Mutations in a helical minibinder directed at an SMI1/KNR4 family protein

A lysine on a loop, next to a tryptophan, marked one edge of the binding site on this SMI1/KNR4 family protein from Nitrospirales. Beside it lay a sheet with an acidic patch and a stretch of leucines and small residues.

Target sequence: MSTLTAHGSFTFSSNTCLPRVYATEGEAVGARPFHTASQQRRLDAIEALLPLPGRYREANWNGEGAAPIPESAIQEARTFLQKLPATFPLPEVTPEPDGYLGLEWYANKWLLYVVSFNGKGALSCSGLMGPDRIYGTRYMDEGIPAEILDNITKVLR

Starting binder, 85 residues: MLQLQKHVARRLLKRLKENPDDLTEDVYDHFADVIEDNIELGADFLKEHPDEVSEEEFEAFRAYMLSLLRELRKEVEKEEARRAA

The binder's first helix lay along the sheet, while the following loop and second helix met that lysine, the target's Lys109. All structures and binding outcomes here were predicted by computer, not measured. Each variant was compared with the template, the best design up to that point.

1. V8Y was expected to be a much weaker binder. The binder's Val8, in the first helix, had rested against the target's Leu112, Ser126, Gly127, Leu128 and Tyr135. With tyrosine, no reliable binding arrangement emerged, suggesting that the ring was too large for this site.

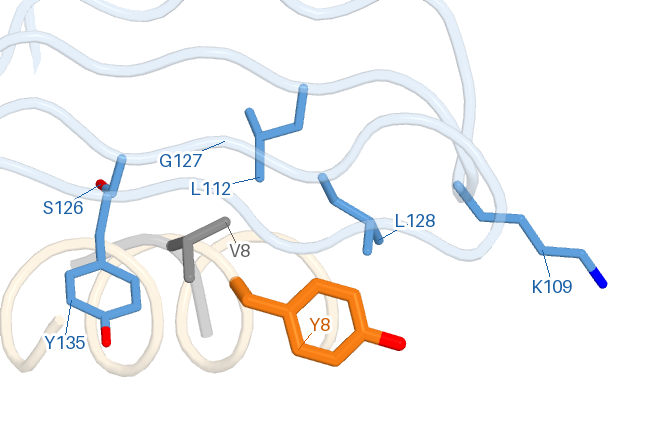
V8Y near the target's Leu112, Leu128 and Tyr135, with the old side chain gray, the new one orange and target residues blue. Each close-up shows one of several predicted models, with close polar atoms joined by dashes; the text follows the consensus of the predictions, so the two can differ.

2. V8L was expected to help, and it became the template. Leu8 touched the same target residues as valine, while the binder's Leu4 gained contact with the target's Cys125 and Tyr135. One additional carbon probably filled the largely nonpolar site better, without the bulk of a ring.

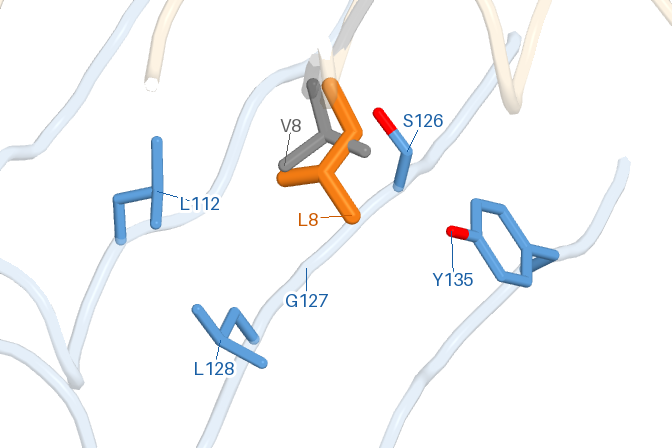
V8L among the target's Leu112, Ser126, Gly127, Leu128 and Tyr135.

3. L8E was expected to hurt badly. Leucine's packing around the target's Leu112 and Leu128 gave way to a complex that could not be modelled with confidence. Glutamate is similar in size, so the likely cost was burying a charge.

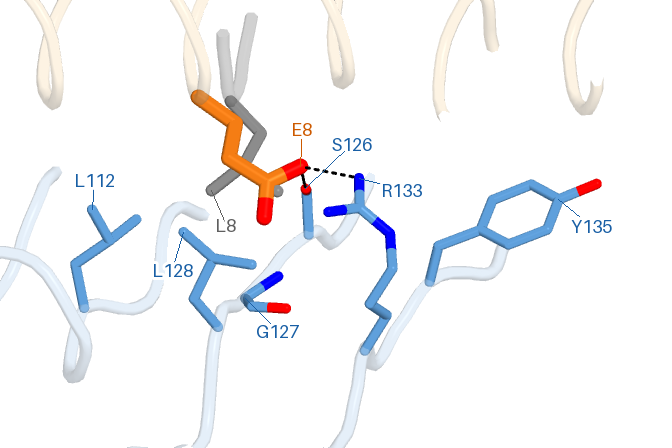
L8E beside the target's Leu112, Leu128, Arg133 and Tyr135.

4. For H7Q/L8K/R11E, far weaker binding was expected. The binder's His7 had hydrogen-bonded to the target's Asp98 and Ser116, and its Arg11 had formed salt bridges with Glu92 and Glu104. The binder now sat differently, with no lasting target contact at any mutated position. Charge in the nonpolar site and an acid facing acids were both plausible causes, but the mutations could not be separated.

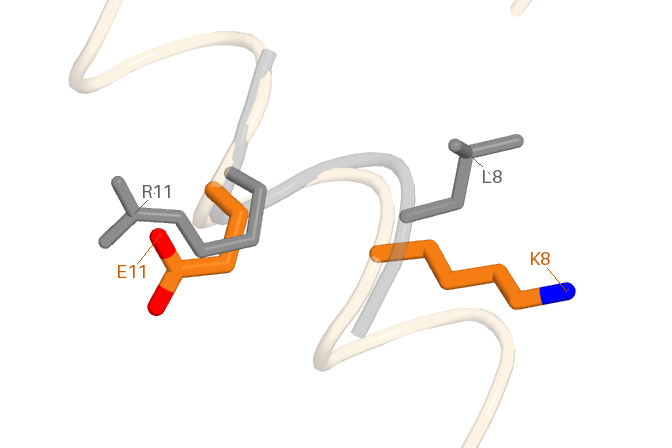
R11E and L8K, with the earlier binder overlaid on the variant's pose and no target residue near enough to draw.

5. H30L was expected to weaken binding greatly. In the binder's second helix, His30 had touched the target's Lys109 and Trp110 and hydrogen-bonded to the Lys109 backbone. Leucine retained only the Trp110 contact. Its side chain cannot hydrogen-bond, which probably loosened this edge of the interface.

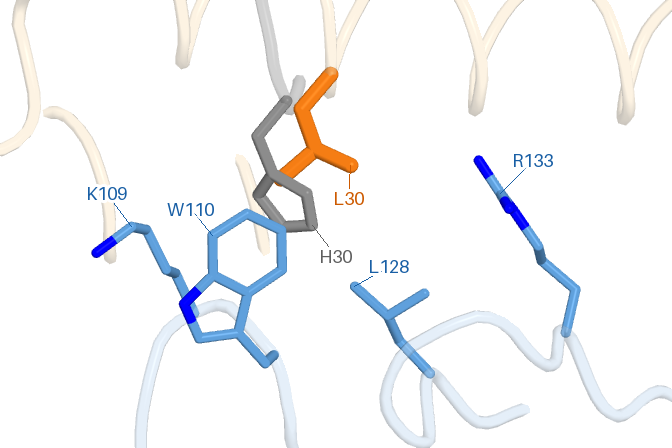
H30L near the target's Lys109 and Trp110.

6. L4E was expected to make little difference, and the template stood. Like leucine, the binder's Glu4 lay against the target's Ser124, Cys125 and Tyr135. It lost contact with Gly136 but hydrogen-bonded to Thr137 and, through its own backbone, to Ser126. This position near the start of the helix seemed exposed enough to tolerate a charge.

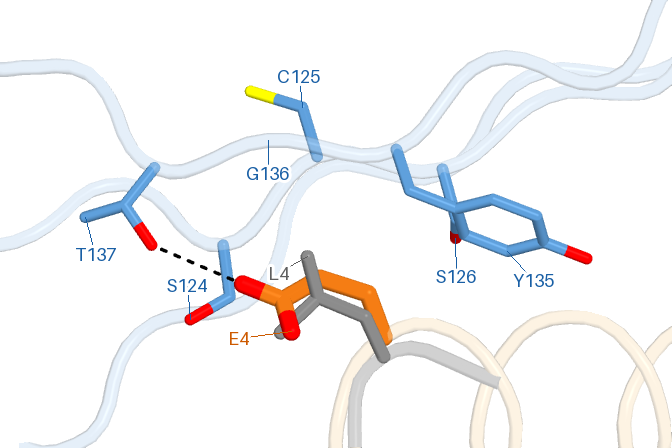
L4E beside the target's Ser124, Cys125, Ser126, Tyr135 and Thr137.

7. L4A/L12R/D21E was expected to be a stronger binder, and all three mutations were carried forward. The binder's Ala4 covered less of the target than leucine, but still touched Tyr135 and made a backbone hydrogen bond to Ser126. Arg12 leaned on the target's Leu128, whereas Leu12 had met Lys109 and Leu112. Position 21 had no persistent contact before or after. Elsewhere, the binder's Lys6 gained a salt bridge to the target's Asp98, while Asp22 and His30 lost their salt bridge and hydrogen bond, respectively, to the target's Lys109. No single mutation could be credited.

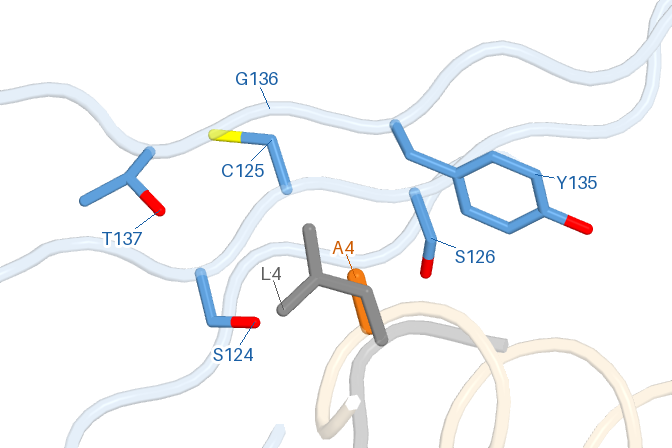
L4A beside the target's Ser124, Cys125, Ser126 and Tyr135.

8. D22Q was expected to be a far weaker binder. Asp22, in the binder's loop between the first two helices, had lain against the target's Lys109, and with glutamine no dependable complex was predicted. That modest contact hardly explained so large an effect. The aspartate may have attracted the lysine or helped shape the loop.

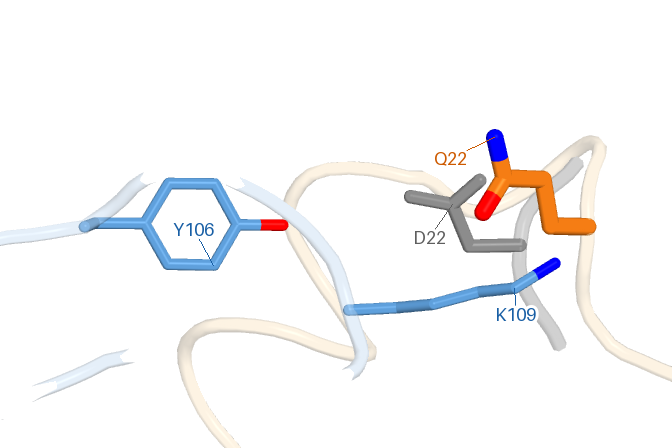
D22Q, overlaid on the template's pose, near the target's Tyr106 and Lys109.

9. H30L, now made in the newer template, was expected to hurt. Here the binder's His30 had touched the target's Trp110 and Pro131 and hydrogen-bonded to the Pro131 backbone. Leucine again kept only Trp110. The partner differed between templates, but both results suggested that this position benefited from a polar group able to reach the target's main chain.

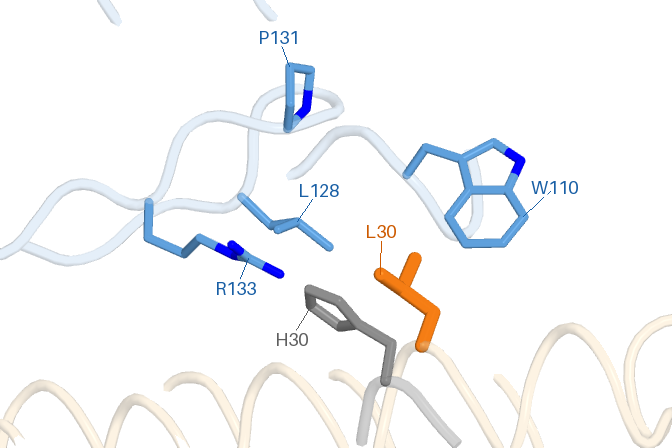
H30L near the target's Trp110, Leu128 and Pro131.

10. With D22A, a much weaker binder was expected. The binder's Asp22 had touched the target's Lys109, whereas the alanine variant could not be placed with confidence. Since a small side chain fared as poorly as glutamine, loss of the carboxylate was a likelier cause than crowding.

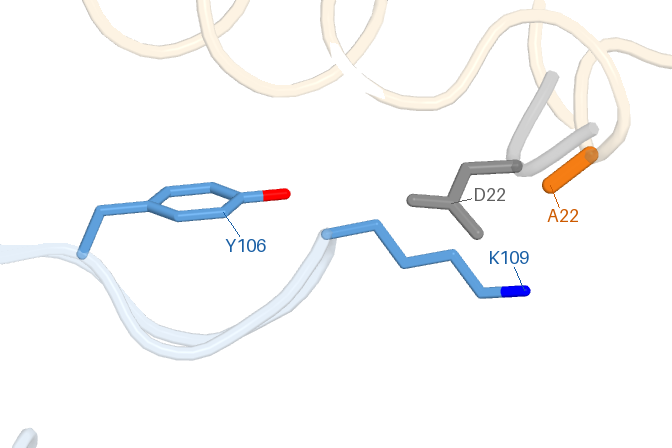
D22A, overlaid on the template's pose, near the target's Tyr106 and Lys109.

11. R12V/R15K/V27W was expected to hurt severely. The binder's Val12 only grazed the target's Leu112 and Leu128, where arginine had rested on Leu128. Lys15 preserved arginine's salt bridges to the target's Glu92 and Glu104 and its contact with Tyr106. Trp27, like valine, met the target's Lys109 and Trp110. These small differences neither explained the drop nor singled out a mutation.

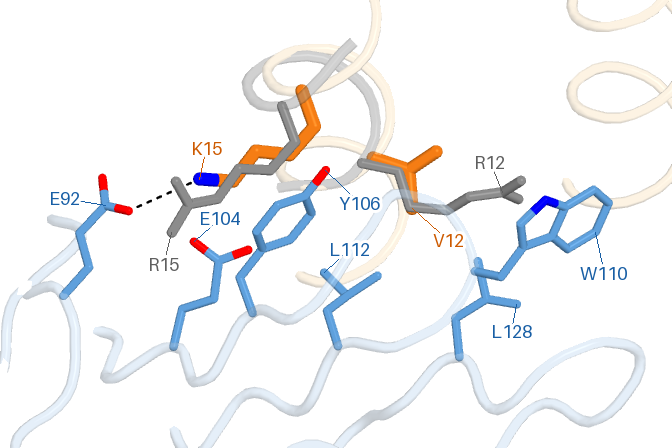
R15K and R12V near the target's Glu92, Glu104, Tyr106, Leu112 and Leu128.

12. R11E/D22Y/Y64T was expected to bind far more weakly, and it yielded no trustworthy complex. The binder's Arg11 had paired with the target's Glu92 and Glu104, so glutamate there probably brought repulsion. However, the variant also lost Asp22, already sensitive on its own, and Tyr64, which had only brushed the target's Pro97. The charge reversal was therefore not isolated.

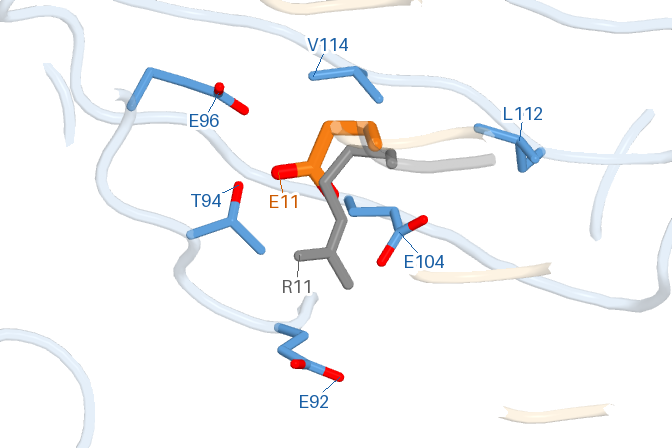
R11E, overlaid on the template's pose, near the target's Glu92, Thr94, Glu104 and Val114.

13. Q3D/F45H/Y64E was expected to bind about as well as the template, which was retained. The binder's Asp3 kept glutamine's contact with the target's Tyr100 and added a hydrogen bond to it. Position 45 had no regular target contact in either form, and Glu64 lost tyrosine's faint touch on the target's Pro97. These positions appeared peripheral, though offsetting effects remained possible.

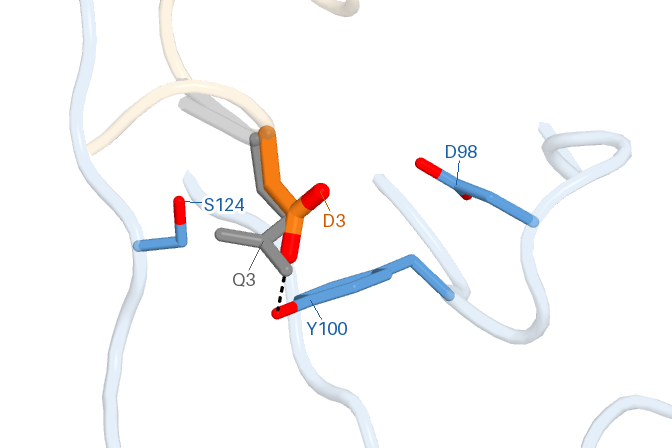
Q3D near the target's Asp98, Tyr100 and Ser124.

14. T24D was expected neither to help nor to hurt, and it was not kept. In the binder's loop, Thr24 had scarcely reached the target's Lys109, whereas aspartate formed a salt bridge with it. An exposed ion pair may repay little more than the cost of displacing water, especially with the binder's Asp22 already nearby.

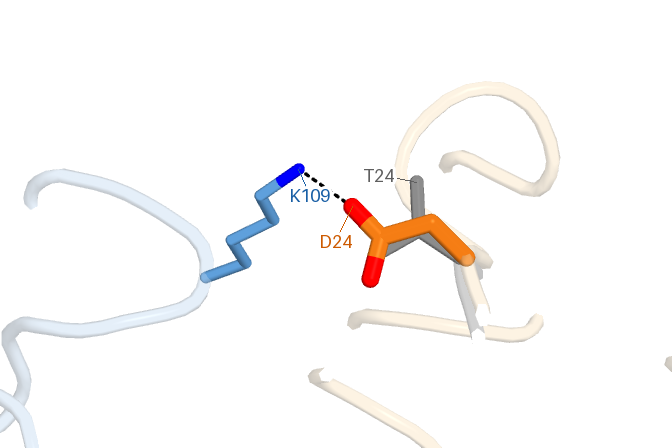
T24D beside the target's Lys109.

15. N38I was expected to be a weaker binder. Asn38, in the binder's second helix, had lightly touched the target's Tyr135, and isoleucine instead brushed Arg133. The binder's Ala4 lost its hydrogen bond to the target's Ser126, and both Ala4 and Gln5 left Tyr135. The branched side chain may have nudged the first helix out of place.

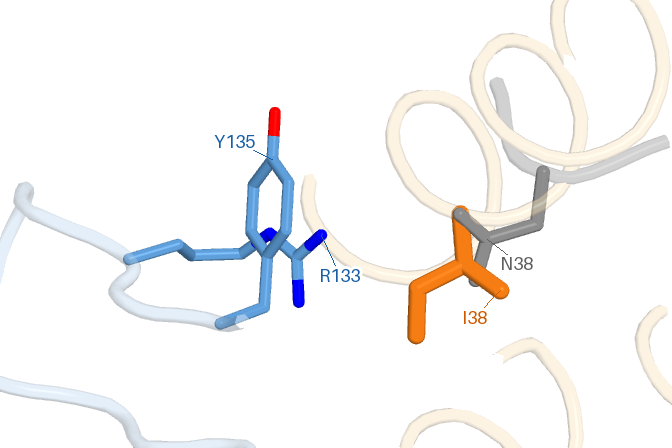
N38I near the target's Arg133 and Tyr135.

The best design was variant 7, carrying L4A/V8L/L12R/D21E. It was expected to be a far stronger binder than the starting design, and its interface was modelled with confidence.

Final binder sequence: MLQAQKHLARRRLKRLKENPEDLTEDVYDHFADVIEDNIELGADFLKEHPDEVSEEEFEAFRAYMLSLLRELRKEVEKEEARRAA

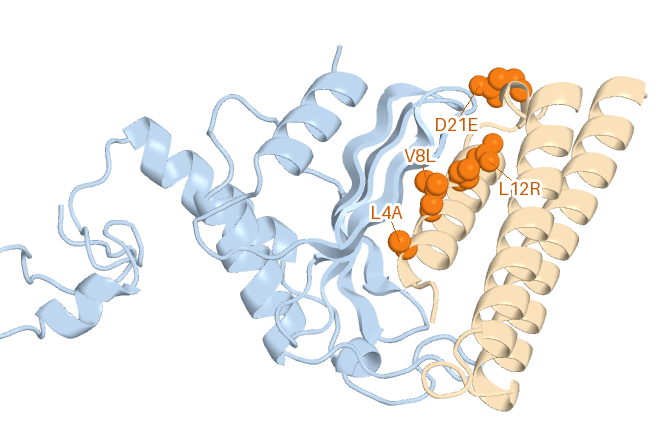
The final complex, with the target pale blue, the binder pale orange and side chains that differ from the start shown as orange spheres.

Overall, the predictions favored a medium-sized aliphatic side chain at binder position 8, against the target's Leu112, Gly127 and Tyr135, with leucine the best tried. The binder's Arg10, Arg11 and Arg15 met the target's Glu96, Glu92 and Glu104, and His7 hydrogen-bonded to its Asp98 and Ser116, although none was mutated alone. Along the target's loops, the predictions favored aspartate at binder position 22, beside Lys109, and a hydrogen-bonding histidine at 30. Position 4 was permissive, and added polar contacts from positions 3 and 24 brought no predicted gain. They disfavored tyrosine or charge at 8, loss of the aspartate at 22, leucine at 30, isoleucine at 38 and, less certainly, an acid at 11.